Fitting a nanobody to a colicin immunity domain

A helical surface that mixes hydrocarbon with charge poses a double problem: a binder must cover the nonpolar side chains without stranding their charged neighbours away from water. The target here, a colicin immunity domain-containing protein from Streptomyces phaeochromogenes, presents such a surface. All structures and binding effects described below are computed, not measured.

Target sequence: MVPSVYFVLLEIFTERRITADEFESLYLFAFKNDREFHGEQVYGILNALFADVDAYCGDDSLFGPGDLGPDALRAAGERALGSLRNLEQRDV

Starting nanobody: EVQLQASGGGLVQAGGSLRLSCAASRSLSSFKLMGWYRQAPGKQRELVASIISGGYPIYPDSVKGRFAISRDNAENTVYLQMNSLKPEDTAVYYCNTILYSSETFWGQGTQVTVSS

Predicted starting complex, target first:
């Protein structure tokens, strides 16, 4: 079962209701404080998104090779949200 | 339409505490997320706490351990308890909400001033 915090954060981020900087802060807090194992497929999606968040750079003056910008991070969020929604449908 | 009324700001000495309130014009169960932001002069608005439906609180590292967000569903109010206040916490504090429709509403700000 996927905790609702991840769906809420991904939905408001992909719908552009929060910025990429805000999503980074919220997601890092939620993921780093998550004490439960949600299964390999869910963990794989959340951990891949964590790697994308870790690669995000919101400071144009520090942006370099391998960094993600806000639009790239939002695209990663859209992929993660879609993957998590697909898993929820199969569990029903 | 959602109306948000933020209150509880004021002048406090460093090390002190304040509790901000954000009263909503409808049930908190209508909200996907409620958040507190602050903006100091010449700076961009920054998130300081949020609470999602179901009561899960989220904080950035800059305020972790000093601020606590909570809610009172019976009073349709969200609180921000601010402890160990520092002069750098001086700002106008705003609450906002995001509905399940993804529509966003902001309250008027409340001034917090922390003197050294």
């Amino acid at each position: 079962m996927v905790p609702s915090v991840y769906f809420v954060l991904l939905e408001i981020f992909t719908e552009r209701r929060i910025t990429a900087d805000e999503f980074e802060s919220l997601y890092l807090f939620a993921f780093k404080n998550d004490r439960e194992f949600h299964g390999e497929q869910v963990y794989g999606i959340l951990n891949a998104l964590f790697a994308d968040v870790d690669a995000y750079c919101g400071d144009d003056s520090l942006f370099g090779p391998g960094d993600l910008g806000p639009d790239a991070l939002r695209a990663a969020g859209e992929r993660a949200l879609g993957s998590l929604r697909n898993l929820e449908q199969r569990d029903v | 339409e959602v109306q948000l009324q933020a209150s509880g700001g004021g002048l406090v000495q460093a090390g002190g505490s304040l509790r901000l309130s954000c009263a909503a014009s409808r049930s908190l169960s209508s909200f996907k997320l409620m958040g507190w932001y602050r903006q100091a002069p010449g700076k961009q608005r920054e998130l300081v706490a949020s609470i999602i439906s179901g009561g899960y609180p989220i904080y950035p590292d800059s305020v972790k351990g000093r601020f606590a967000i909570s809610r009172d569903n019976a009073e349709n109010t969200v609180y921000l308890q601010m402890n160990s206040l520092k002069p750098e916490d001086t700002a106008v504090y705003y609450c906002n909400t995001i509905l399940y429709s993804s529509e966003t509403f902001w309250g008027q700000g409340t001034q917090v001033t922390v003197s050294s």

Numbering runs sequentially along each chain rather than following an antibody scheme. The site includes the target's nonpolar V5, V8, L9, I12, L26 and F29, along with its charged E11, E15, R17 and E22. Each step swaps binder residues in the parent sequence, the best design so far.

1. The predicted affinity conferred by I52Y+S102G trails that of the parent sequence. In the parent, I52 of CDR2 rests on the target's V5 and V8, while S102 of CDR3 hydrogen-bonds to its E15 and, through the backbone, to R17. Tyrosine may crowd the valines, and glycine has no hydroxyl to offer E15. The variant has no reliable pose, and neither swap is kept.

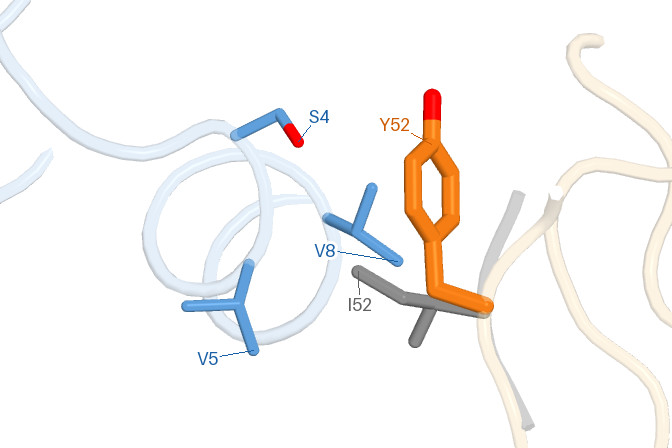
I52Y near target S4, V5 and V8, laid onto the earlier pose, with the old side chain gray, the new one orange and target residues blue. Throughout, dashed lines are the polar contacts of just the one model drawn; the description keeps to bonds found in a majority of the models.

2. The T104V variant is a stronger predicted binder than the parent sequence. In CDR3, T104 only grazes the target's R17, whereas V104 packs against it. A methyl in place of the hydroxyl plausibly suits the hydrocarbon stretch of the arginine. T104V is carried forward.

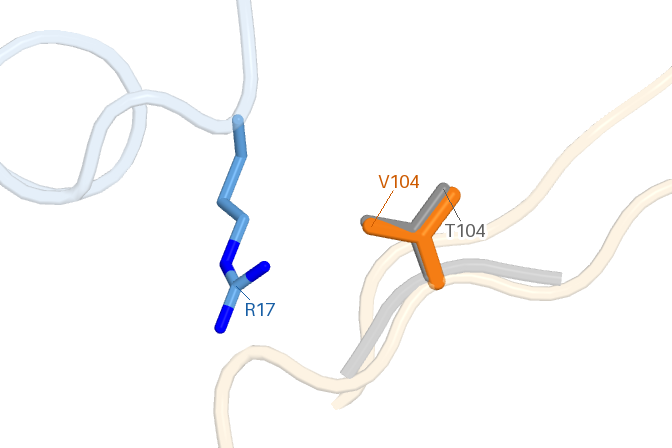
T104V beside target R17.

3. Predicted affinity after P57A is greatly reduced. P57, in CDR2, merely brushes the target's F29, so contacts do not explain the loss, and the variant cannot be placed with confidence. Proline may help shape the loop in this sequence, and it stays.

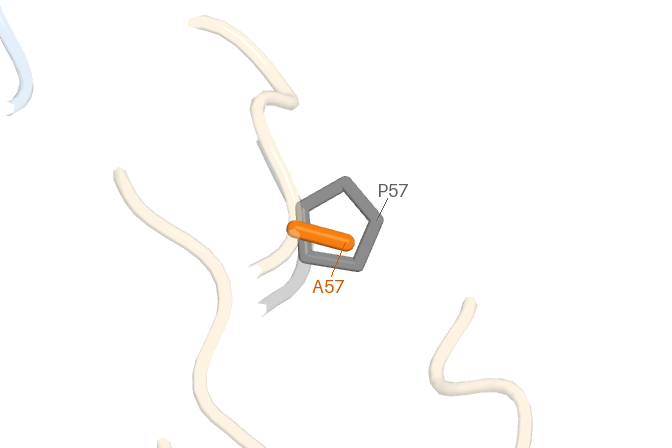
P57A, with no target residue close enough to be drawn.

4. With L33V+Y59K, modelled binding deteriorates sharply, and no dependable pose emerges. The parent's L33, in CDR1, lies at the fringe of target V8 and I12, and its Y59, in CDR2, packs on target F29. A shorter side chain at 33 or a charge beside the phenyl ring could be responsible. Both are dropped.

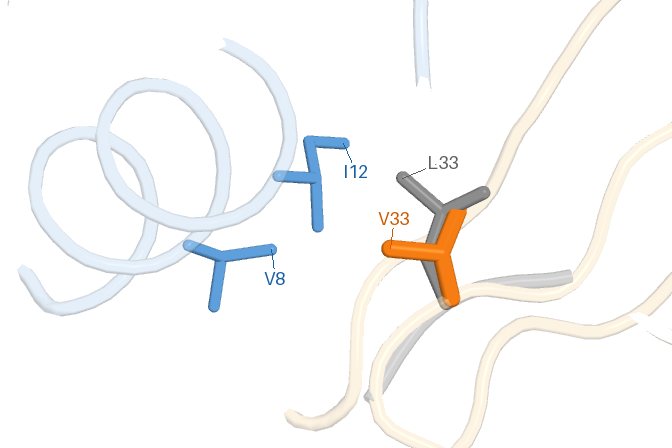
L33V near target V8 and I12, laid onto the earlier pose.

5. Consider P57E. Relative to the parent sequence, predicted affinity is much lower, and the binding geometry is uncertain. Glutamate, like alanine, lacks the ring that restrains the backbone, so loop shape is again a likelier cause than the faint contact with target F29. Proline is retained.

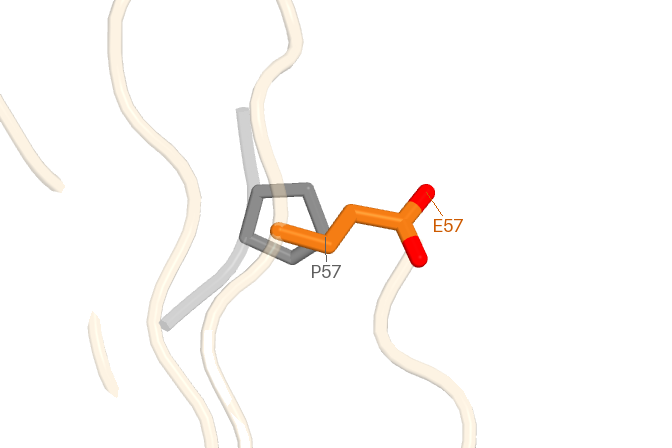
P57E, with no target residue near enough to show.

6. Put simply, L33F+I98V is expected to make the binder stick far less tightly. Phenylalanine adds bulk where L33 skims target V8 and I12, while valine shortens I98, the CDR3 residue lying against I12. Crowding or a gap could result, but without a trustworthy pose this remains conjecture. The parent sequence stands.

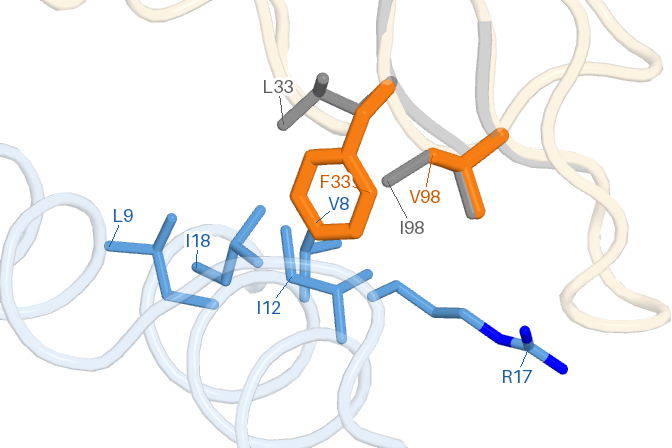
L33F+I98V among target V8, L9, I12, R17 and I18, laid onto the earlier pose.

7. The predicted affinity conferred by P57A+I58M far exceeds that of the parent sequence. A57 grazes target F29 as proline did, and M58 in CDR2 meets the same target residues as isoleucine: V5, L9, L26 and F29. Flexible, unbranched methionine may fit this nonpolar patch more closely. Since P57A alone loses ground, the gain seems to require M58, either by itself or in concert with A57. Both are carried forward.

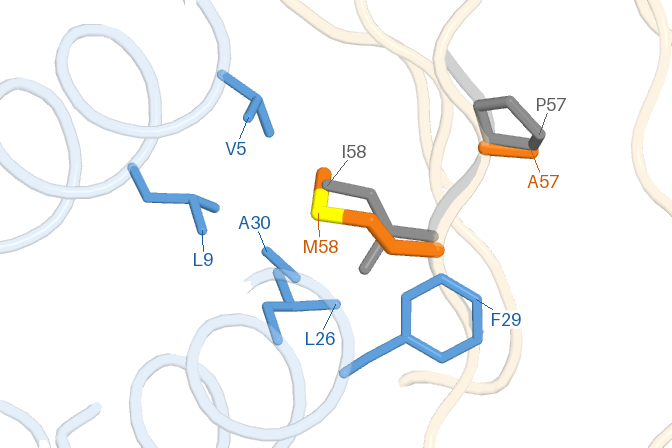
P57A+I58M with target V5, L9, L26, F29 and A30.

8. The S102F+V104T variant is a stronger predicted binder than its parent. F102 gives up serine's hydrogen bond to target E15, keeps the backbone bond to R17, and packs across E11, I12, E15 and R17. The ring probably benefits from covering the isoleucine and the carbon stems of the charged residues. T104 returns to grazing R17, while binder K32 gains packing on target E11 and framework L47 on target E22. Because V104T undoes an earlier gain, F102 is the likelier contributor, though it is not tested alone. Both are kept.

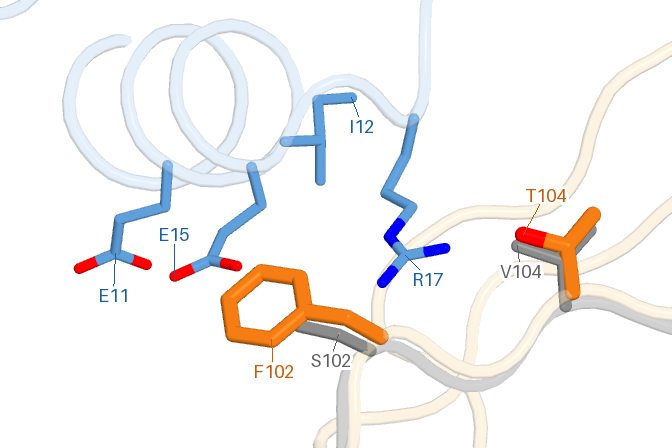
S102F+V104T against target E11, I12, E15 and R17.

9. Predicted affinity after I52G+Y56R falls steeply, leaving no well-defined pose. In the parent's CDR2, I52 covers target V5 and V8, and Y56 covers V5 and F29. Glycine removes a side chain and arginine brings charge to a nonpolar surface, so either could be costly. Neither is adopted.

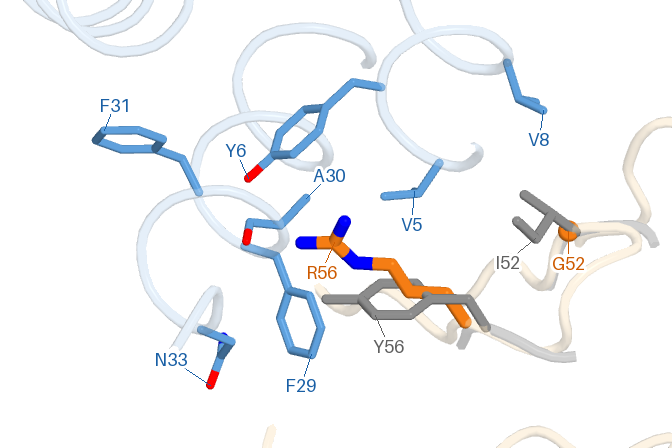
I52G+Y56R with target V5, Y6, V8, F29, A30, F31 and N33, laid onto the earlier pose.

10. With I52T+F102S, computed binding deteriorates badly, and the complex cannot be modelled reliably. Threonine puts a hydroxyl where I52 meets the target's valines, and serine removes the ring spanning target E11, I12, E15 and R17. Serine served in earlier parents, which casts suspicion on T52 without isolating it. The pair is discarded.

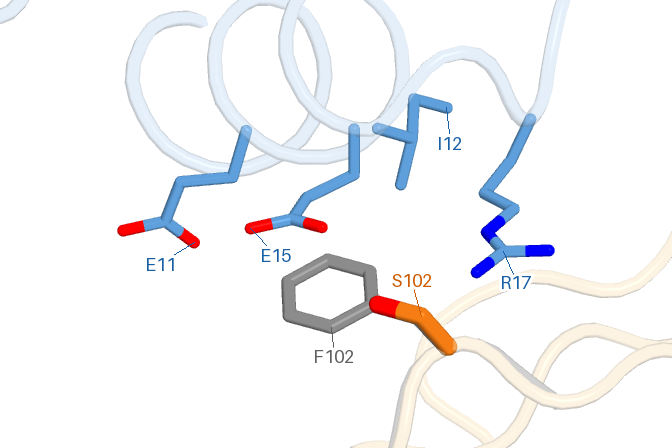
F102S near target E11, I12, E15 and R17, laid onto the earlier pose.

11. Consider F102Y. Predicted affinity drops far below that of the parent sequence, although only a hydroxyl is added. The ring's position against target E11, I12, E15 and R17 may leave no room or partner for a polar tip, but the pose is too uncertain to tell. F102 stays.

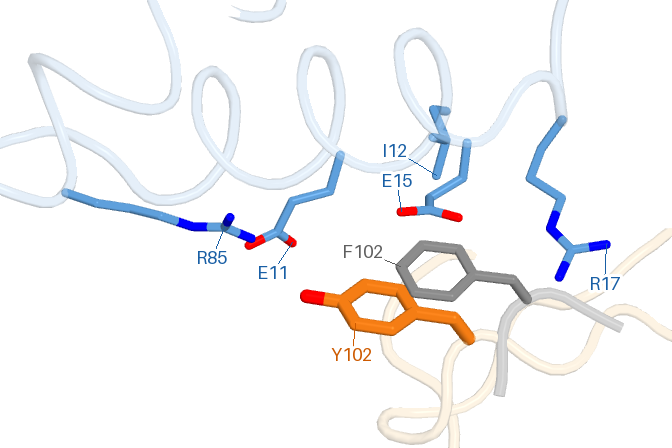
F102Y with target E11, I12, E15, R17 and R85.

12. K32N is expected to make the binder stick much less tightly, and it yields no convincing pose. The parent's K32, in CDR1, lies along target V8, E11 and I12 and forms a salt bridge with E11. Short, neutral asparagine presumably supplies neither the reach nor the charge. Lysine remains.

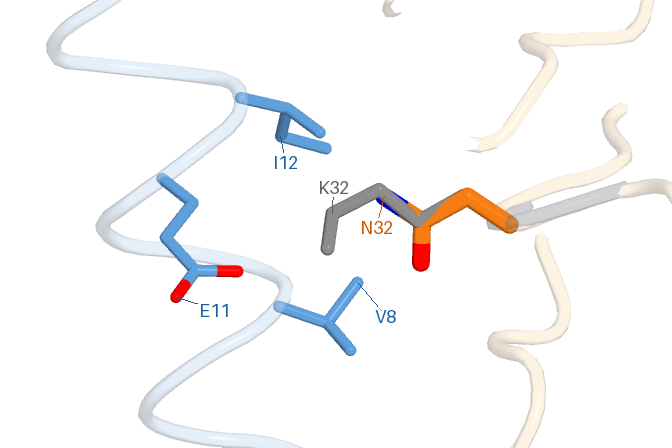
K32N near target V8, E11 and I12, laid onto the earlier pose.

13. The predicted affinity conferred by M58Y+F102H trails far behind that of the parent sequence, with the placement unresolved. A rigid tyrosine may not fit where M58 lies among target V5, L9, L26 and F29. Histidine, smaller and more polar than F102, may cover target I12 poorly. Their effects cannot be separated, and both are set aside.

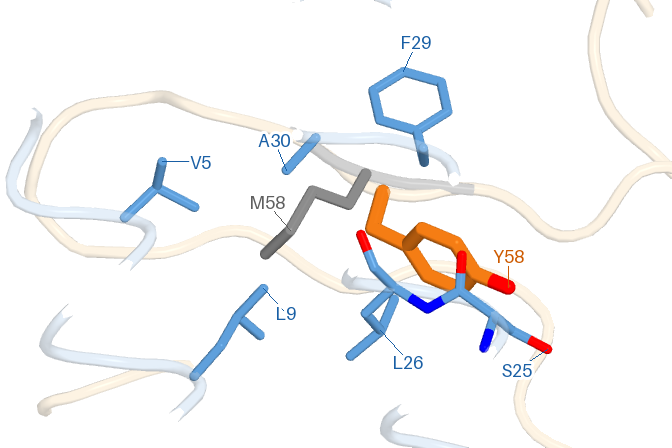
M58Y among target V5, L9, S25, L26, F29 and A30, laid onto the earlier pose.

14. The K32L variant is a much weaker predicted binder than the parent sequence and has no assured pose. Leucine offers hydrocarbon to target V8 and I12 but cannot form a salt bridge with E11. Together with K32N, this suggests that lysine's charge, its length or both matter. K32 is retained.

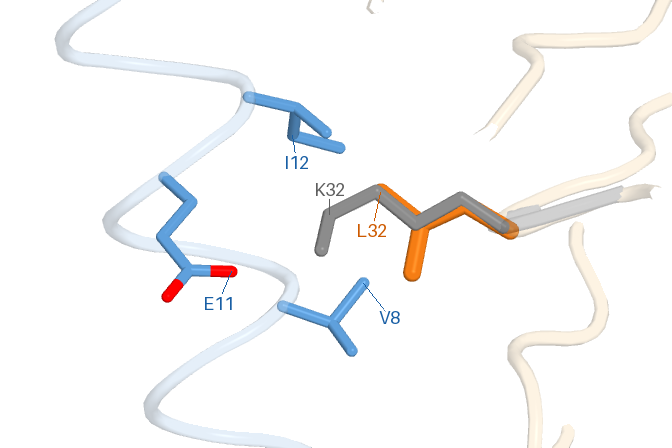
K32L near target V8, E11 and I12, laid onto the earlier pose.

15. Predicted affinity after Y56F+F102L is reduced. F56 keeps tyrosine's contacts with target V5 and F29 and adds A30, and binder S50 now packs on target L26. L102 holds on to target E15 and R17, including the backbone hydrogen bond, but no longer reaches E11 or I12. That lost coverage may outweigh the new contacts, although neither swap is isolated. The parent sequence is unchanged.

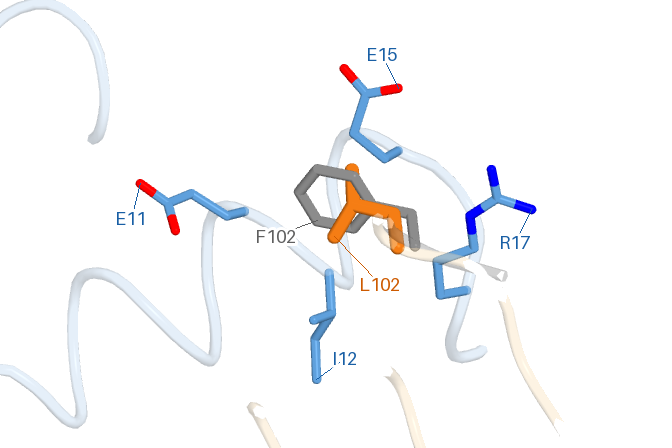
F102L beside target E11, I12, E15 and R17.

16. With Y56R+Y59R, modelled binding deteriorates severely, and no credible pose is found. Both of the parent's tyrosines pack on target F29, and Y56 also meets V5. Arginines here probably pay to shed water without finding an opposite charge. The swaps are not kept.

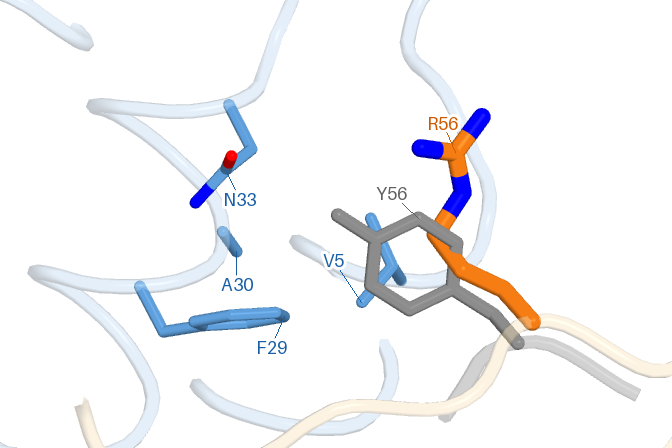
Y56R with target V5, F29, A30 and N33.

The best design is the product of step 8, which differs from the start by P57A+I58M+S102F. Its predicted binding is far better than that of the starting nanobody, and its interface is modelled with confidence.

Final sequence: EVQLQASGGGLVQAGGSLRLSCAASRSLSSFKLMGWYRQAPGKQRELVASIISGGYAMYPDSVKGRFAISRDNAENTVYLQMNSLKPEDTAVYYCNTILYSFETFWGQGTQVTVSS

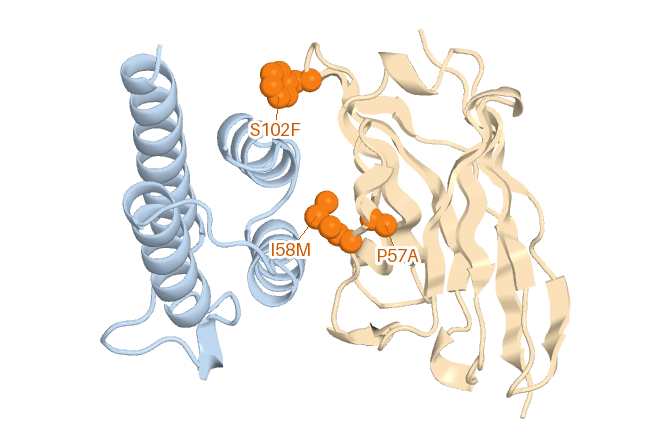
The final complex, with the target pale blue, the binder pale orange and the side chains that differ from the start as orange spheres.

Against the target's V5, V8, L9, L26 and F29, the predictions favor a nonpolar CDR2 face: isoleucine at 52, flexible methionine at 58 and aromatic rings at 56 and 59. Around target E11, I12, E15 and R17, they favor a long, positive lysine at 32 and a phenylalanine at 102 whose backbone bonds to R17. Binder I98 also covers target I12, and framework Y37 and L47, never varied, complete the interface at target E22 and L26.

The clearest predicted liabilities are a neutral replacement for K32, a hydroxyl on the ring at 102, and loss of P57 while I58 remains. On the weaker evidence of paired swaps, the predictions also disfavor positive charge facing target F29, a tyrosine at 58, and changes of size or polarity at 33, 52 and 98.